User: My target is human UPF0696 protein C11orf68: EDGFTAEHLAAEAMAADMDPWLVFDARTTPATELDAWLAKYPPSQVTRYGDPGSPNSEPVGWIAVYGQGYSPNSGDVQGLQAAWEALQTSGRPITPGTLRQLAITHHVLSGKWLMHLAPGFKLDHAWAGIARAVVEGQLQVAKVSPRAKEGGRQVICVYTDDFTDRLGVLEADSAIRAAGIKCLLTYKPDVYTYLGIYRANRWHLCPTLYESRFQLGGSARGSRVLDRANNVELT

My starting design is an 85-residue minibinder: SPEEIREEIEELLEKAEEKLEEAEKKFKEGVDPRKARELLVEVFLLLWEALRLAEKLGNEELLDRASELVQRAWMLLKRLRELAK

Co-folded model of the target and the binder:
Amino acid sequence: EDGFTAEHLAAEAMAADMDPWLVFDARTTPATELDAWLAKYPPSQVTRYGDPGSPNSEPVGWIAVYGQGYSPNSGDVQGLQAAWEALQTSGRPITPGTLRQLAITHHVLSGKWLMHLAPGFKLDHAWAGIARAVVEGQLQVAKVSPRAKEGGRQVICVYTDDFTDRLGVLEADSAIRAAGIKCLLTYKPDVYTYLGIYRANRWHLCPTLYESRFQLGGSARGSRVLDRANNVELT
Amino acid sequence: SPEEIREEIEELLEKAEEKLEEAEKKFKEGVDPRKARELLVEVFLLLWEALRLAEKLGNEELLDRASELVQRAWMLLKRLRELAK
Repeated sequence: EDGFTAEHLAAEAMAADMDPWLVFDARTTPATELDAWLAKYPPSQVTRYGDPGSPNSEPVGWIAVYGQGYSPNSGDVQGLQAAWEALQTSGRPITPGTLRQLAITHHVLSGKWLMHLAPGFKLDHAWAGIARAVVEGQLQVAKVSPRAKEGGRQVICVYTDDFTDRLGVLEADSAIRAAGIKCLLTYKPDVYTYLGIYRANRWHLCPTLYESRFQLGGSARGSRVLDRANNVELT
Repeated sequence: SPEEIREEIEELLEKAEEKLEEAEKKFKEGVDPRKARELLVEVFLLLWEALRLAEKLGNEELLDRASELVQRAWMLLKRLRELAK
């Protein structure tokens, strides 16, 4: 059921990408304005379609914070998609290594840590911690979904620029934990999203590359990270 | 039973195709792009469930049918994203 919930949120995310975003951009906005912005737009109060009484009167697809080092670069997505179509008809085996190589070849290397939280204080507090970590430079880019009418779980996405850089992905996990986040995190490379490959797919691929679980008394920030591709614990 | 699971997959695919056809019509009319997007969300949820069940059965024909509808839905989503630019 948790997997089905994540897939449901992913489907809604596809629609949300096409609506306006509320953005705090540290490249153009002083860091001293962050706390006021967070107080104005808590994700548990920003509504998907601008409901009465919410801080937004217009639809909002995502709430985002861009760090000072953020440089948008989606890579060669068109080339990636064309190569993927050709590969599907080639008869060659499709494996996680296939997807990794496509991502490298076409420079579509970004990925994200995901967490799912119910609306309320815990979500807003978690988002504020992540947003501060982005503005302070420990993380580069994050976004959070707005509140849906039904009040279901919301998602925070914390991006990294290269899923093949294991140390960089683990450093992002550590920064998330340093912000006080204790829930389950899952890591998904963007290449799967651009190719429309979700948990249920005909190639039996697993788009979740890593799982991170909070653990008191564990390694440096108390997380236990599992590499799903190799079924190996990294920490 | 395997036959009950097959029937469930067939129902999911039928519902998904009906919703996809409605979404395609809404896109062509240009009147209600939000509704087209909402229908696509429902289409993907139905198709992902059909894929999950077909994978469990090991039924390659149903996997292929579901995958073809996923591709068709994905193409409409790409068109909607272009329209939103």

What is the site like?

Reply: It centers on a target helix bearing Ala11, Met14, Ala15 and Met18, a nonpolar strip with acidic Asp17 and Asp19 at one end. The target's stretch from Tyr194 to Arg202 lies alongside, and the binder approaches with its second and third helices. All structures and binding effects here are computed estimates, untested by experiment.

User: L80D: good idea or bad idea for predicted binding?

Reply: Binder Leu80, on helix 3, only grazes target Met18. Bad idea; predicted binding drops. The mutant has no reliable modeled placement, so contacts can't explain the loss, though a charge beside methionine may be unwelcome. The start remains the incumbent, meaning the best design so far.

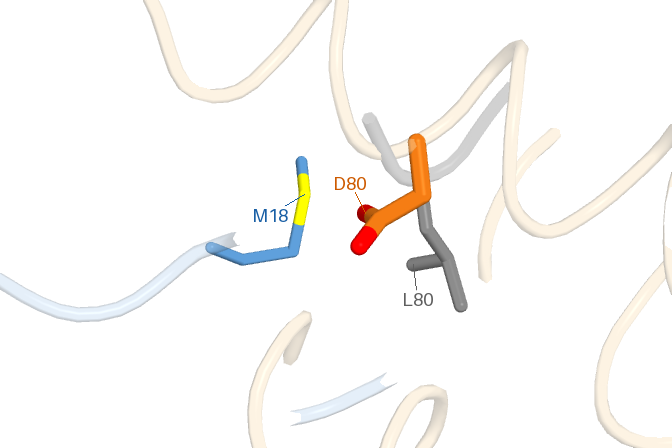
L80D near target Met18, with the old side chain gray, the new one orange and target residues blue. These views use one predicted model apiece and draw its polar contacts as dashes; the text goes by what most predictions agree on, which may be fewer bonds.

User: Relative to the incumbent, would E55H with W74L be expected to raise or lower binding?

Reply: Binder Glu55, on helix 2, hydrogen-bonds to target His204, while Trp74, on helix 3, rests against target Met14, Tyr194, Leu195 and Gly196. The pair is expected to lower it. No trustworthy complex emerges. Leucine may be too small to replace the indole ring, but the mutations' effects can't be separated.

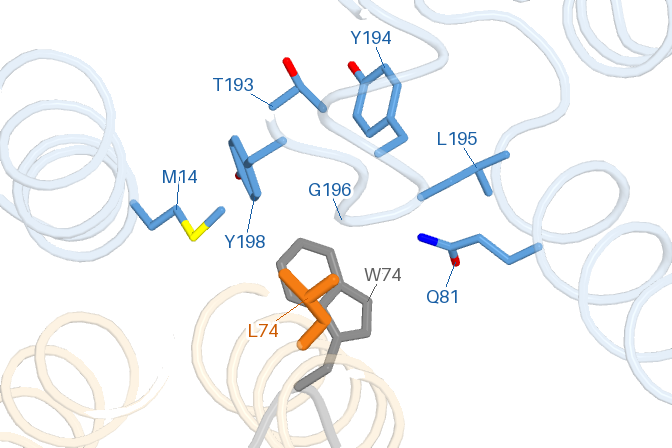
W74L among target Met14, Tyr194, Leu195 and Gly196.

User: I only have budget for mutants predicted to improve binding. Does W48M with S67F qualify?

Reply: Binder Trp48, on helix 2, contacts target Glu7, Ala11, Met14 and Tyr198; Ser67, on helix 3, meets target Arg202. It doesn't; computed binding goes down. The mutant's position on the target is uncertain. Losing tryptophan's broad face is a plausible cause, though phenylalanine could also contribute.

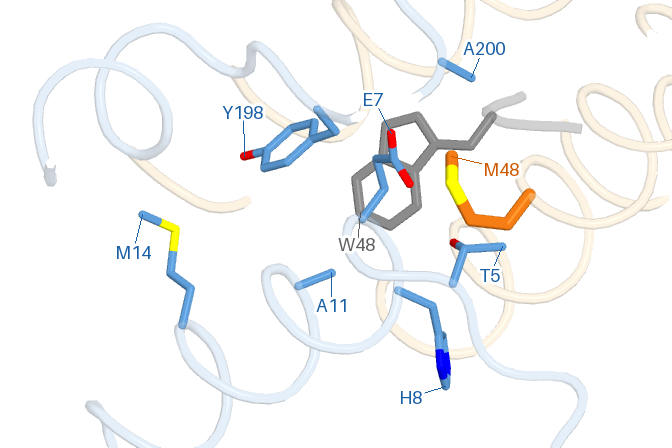
W48M near target Glu7, Ala11, Met14 and Tyr198.

User: Would I regret ordering S67W with K78V?

Reply: Binder Ser67 lies against target Arg202, and Lys78, also on helix 3, just brushes target Gln81. No, predicted binding improves, making this mutant the incumbent. Trp67 reaches target Phe4 and Ala200, and Val78 meets target Tyr194. The binder also shifts: its Phe44 moves from target Met14 to Ala11, and its Trp48 trades target Ala11 and Tyr198 for His8. Added nonpolar contact with aromatic rings probably helps, but neither mutation can take sole credit.

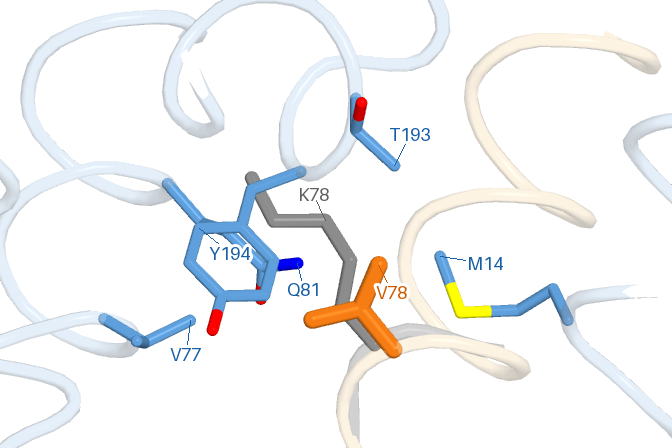
K78V near target Gln81 and Tyr194, with the old binder laid onto the new pose.

User: Is W74Y a good idea or a bad one?

Reply: Binder Trp74 now contacts target Ala10, Ala11, Met14, Gly196 and Tyr198, and hydrogen-bonds to the target's Thr193 backbone. Bad idea; modeled binding drops sharply. There is no dependable pose to inspect, but tyrosine, like leucine, probably can't reproduce the indole's shape and hydrogen bond together.

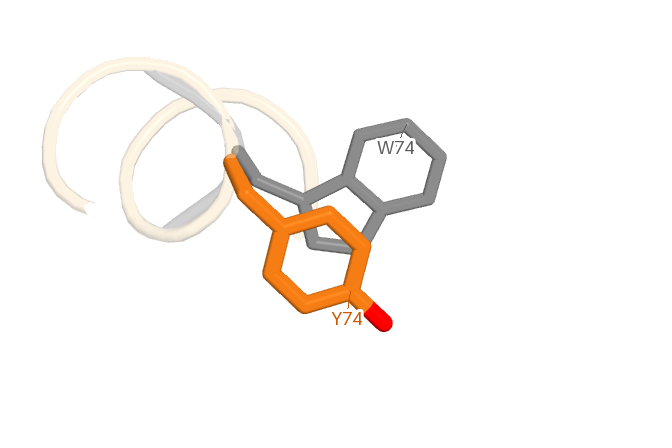
W74Y, with the old binder laid onto the new pose.

User: Is R37Y predicted to raise or lower binding?

Reply: Binder Arg37, on helix 2, forms a salt bridge with target Asp19. It also lies along the target's Ala15 and Met18 and hydrogen-bonds to the Ala15 backbone, close to positively charged target Arg48. Lower it, the prediction says. The mutant's placement is unresolved; losing the salt bridge may outweigh any relief from charge repulsion.

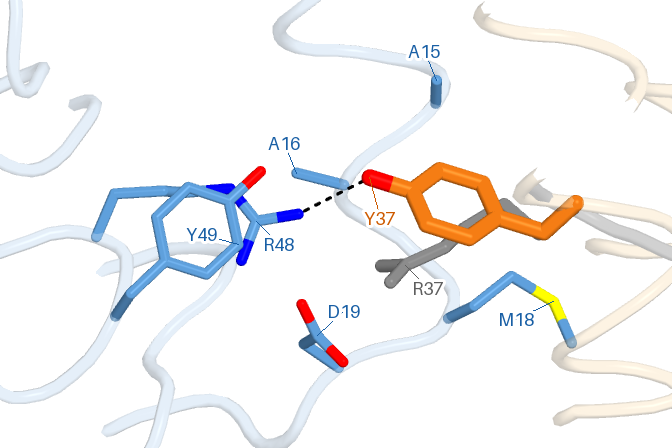
R37Y near target Ala15, Met18, Asp19 and Arg48.

User: Does V41M qualify for my budget?

Reply: Binder Val41, on helix 2, scarcely reaches target Glu12 and Ala15. It qualifies; predicted binding rises greatly, and this becomes the incumbent. Met41 settles against target Ala11 and Glu12, while binder Trp67 gains target Tyr198 and binder Trp74 hydrogen-bonds to the target's Tyr194 backbone. The longer, flexible side chain probably fills a gap that valine leaves open.

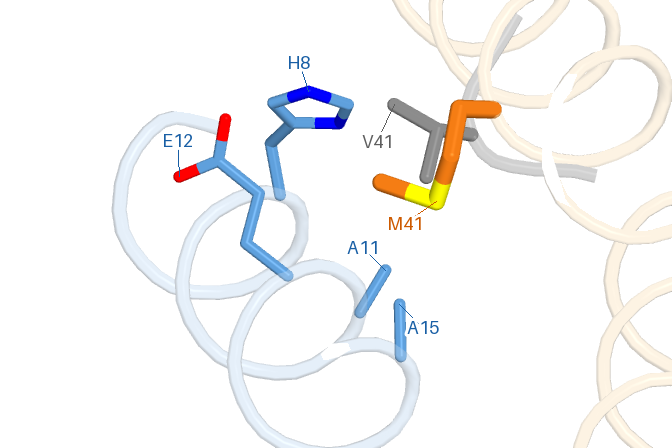
V41M beside target His8, Ala11, Glu12 and Ala15.

User: Is F44Y something I'd regret ordering?

Reply: Binder Phe44, on helix 2, sits on target Ala11. Probably; computed binding gets much worse. Tyr44 keeps that contact, but despite gains elsewhere, binder Leu45, Trp67 and Gln71 lose contacts with target His8, Tyr198 and Trp84, respectively. The added hydroxyl may fit poorly in this nonpolar spot and disturb the surrounding interface.

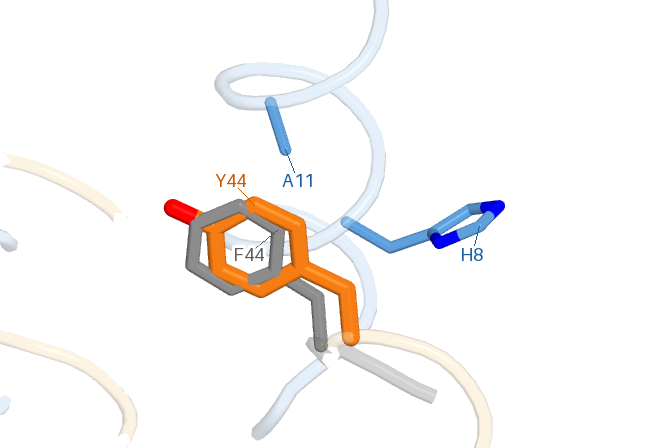
F44Y beside target His8 and Ala11.

User: A84H: good idea or bad?

Reply: Binder Ala84, at the end of helix 3, touches target Met18. Neither, really; predicted binding holds about steady, so the incumbent stays. His84 only skims Met18. Binder Lys85 gains a hydrogen bond to target Ser74, while binder Trp67 and Met75 lose target Tyr198 and Trp84, so the changes may roughly cancel.

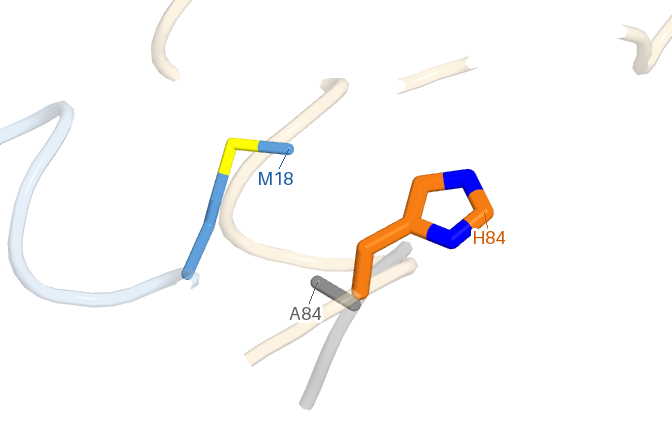
A84H beside target Met18.

User: Is L77V expected to raise or lower binding relative to the incumbent?

Reply: Binder Leu77, on helix 3, nestles among target Ala11, Met14 and Ala15. Lower it, by a large predicted margin. No convincing bound arrangement appears. Valine is shorter and less favorable in helices, so it may leave a hollow over the nonpolar strip.

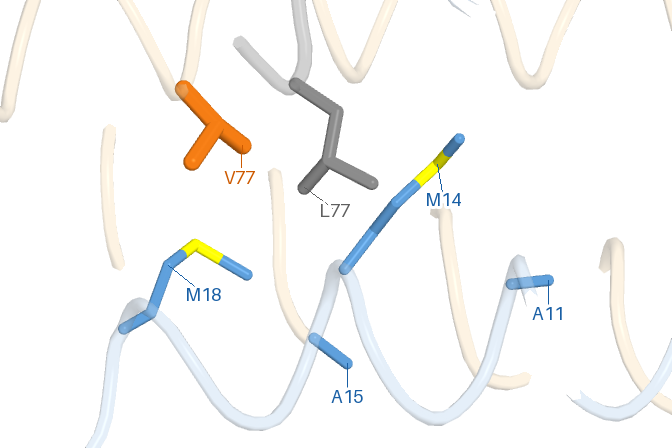
L77V among target Ala11, Met14, Ala15 and Met18.

User: If I pay only for predicted improvements, does A84Y qualify?

Reply: Binder Ala84 still rests on target Met18. It narrowly qualifies; modeled binding rises slightly, giving a new incumbent. Tyr84 keeps the contact, and binder Arg34 gains a hydrogen bond to the Met18 backbone, although binder Met75 loses target Trp84. Tyrosine's ring may lie against methionine better than the smaller, more polar histidine does.

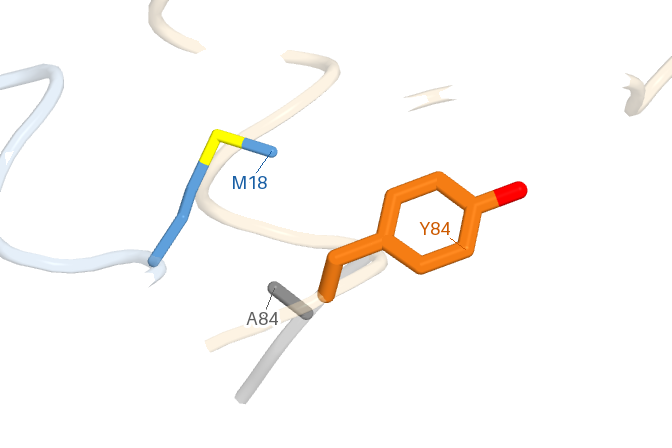
A84Y beside target Met18.

User: Would I regret ordering W48M alone?

Reply: Binder Trp48 now lies against target Phe4, Glu7 and His8, and hydrogen-bonds to that histidine. Probably; predicted binding gets far worse. Met48 keeps Phe4 and Glu7 but loses His8, and binder Trp67 and Leu77 lose target Tyr198 and Ala15. With the mutation isolated, the result suggests that nonpolar bulk alone can't replace a broad ring that also hydrogen-bonds.

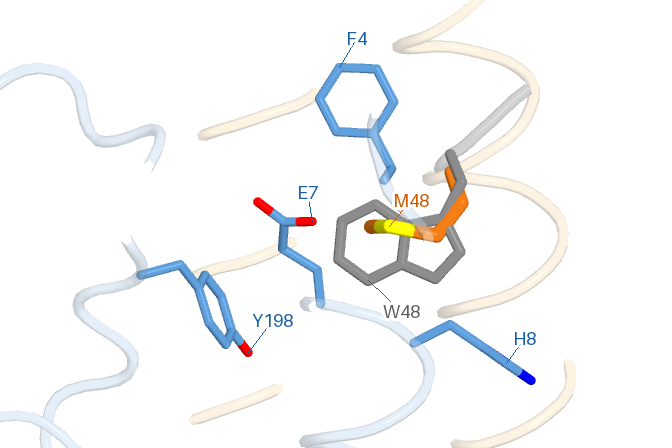
W48M near target Phe4, Glu7, His8 and Tyr198.

User: How about W67F with Q71T, good idea or bad?

Reply: Binder Trp67 contacts target Phe4 and Tyr198. Gln71, a turn along helix 3, touches target Trp203 and hydrogen-bonds to target Trp84 and the backbone of Leu195 and Gly196. Bad idea; expected binding drops. Phe67 meets target Ala200 instead, and Thr71 hardly reaches target Trp84 and Gln88. Both replacements may be too short, though their individual costs are unknown.

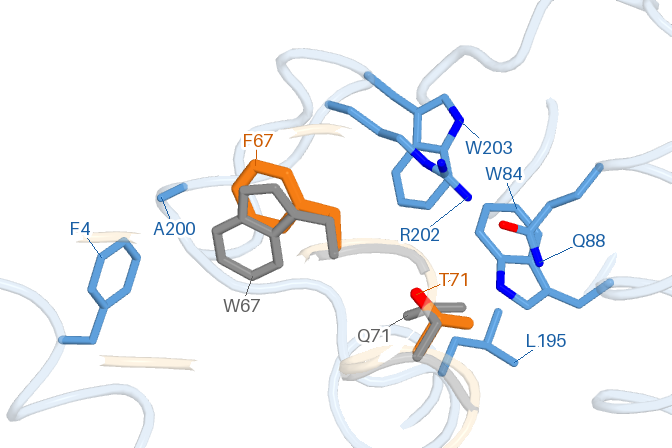
W67F and Q71T near target Phe4, Trp84, Leu195, Ala200 and Trp203.

User: Would M75V with L80F be expected to raise or lower binding?

Reply: On binder helix 3, Met75 contacts target Gln81 and Leu195, with a backbone hydrogen bond to Gln81, and Leu80 now leans on target Met18. The pair is predicted to lower it. Val75 makes only glancing contact with Gln81, while Phe80 stays on Met18. Valine's shorter reach is a plausible cause, but phenylalanine's bulk could matter too.

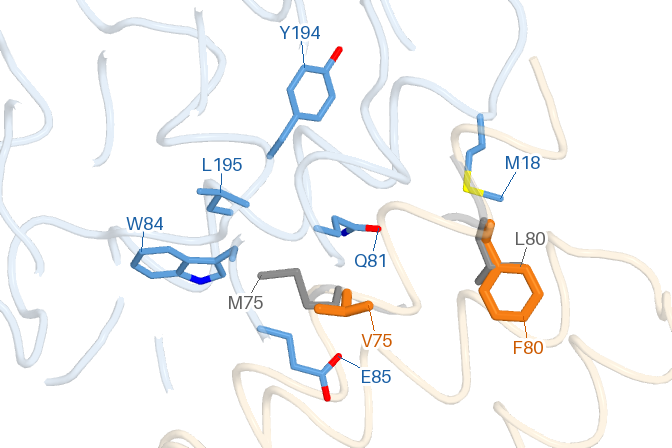
M75V and L80F near target Met18, Gln81 and Leu195.

User: Which design comes out best overall?

Reply: The incumbent carrying V41M, S67W, K78V and A84Y, which has a confidently modeled interface and is predicted to bind far better than the start: SPEEIREEIEELLEKAEEKLEEAEKKFKEGVDPRKARELLMEVFLLLWEALRLAEKLGNEELLDRAWELVQRAWMLLVRLRELYK

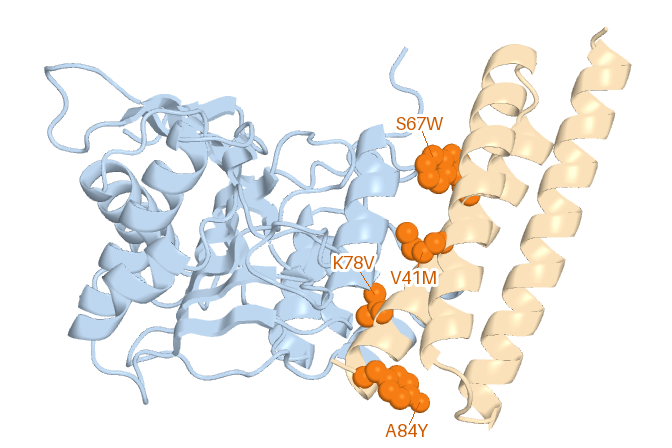
The final complex, with the target pale blue, the binder pale orange and side chains that differ from the start as orange spheres.

User: So what does this target want from a binder?

Reply: The predictions favor close nonpolar cover of the target helix from His8 to Met18. On the binder, that means a long, flexible Met41, a hydroxyl-free Phe44, a full-length Leu77, and tryptophans at 48 and 74 that supply both broad surfaces and hydrogen bonds. They also favor binder Arg37 opposite target Asp19.

Around that core, binder Trp67 and Val78 are favored as a pair against the target's aromatic rings, and binder Tyr84 is predicted to add a little. Binder Gln71 and Met75 look worth keeping, though that evidence comes from double mutants.

The predictions argue against shrinking the central side chains, treating aromatic residues as interchangeable, giving up the salt bridge at binder position 37, or placing aspartate at binder position 80, beside target Met18.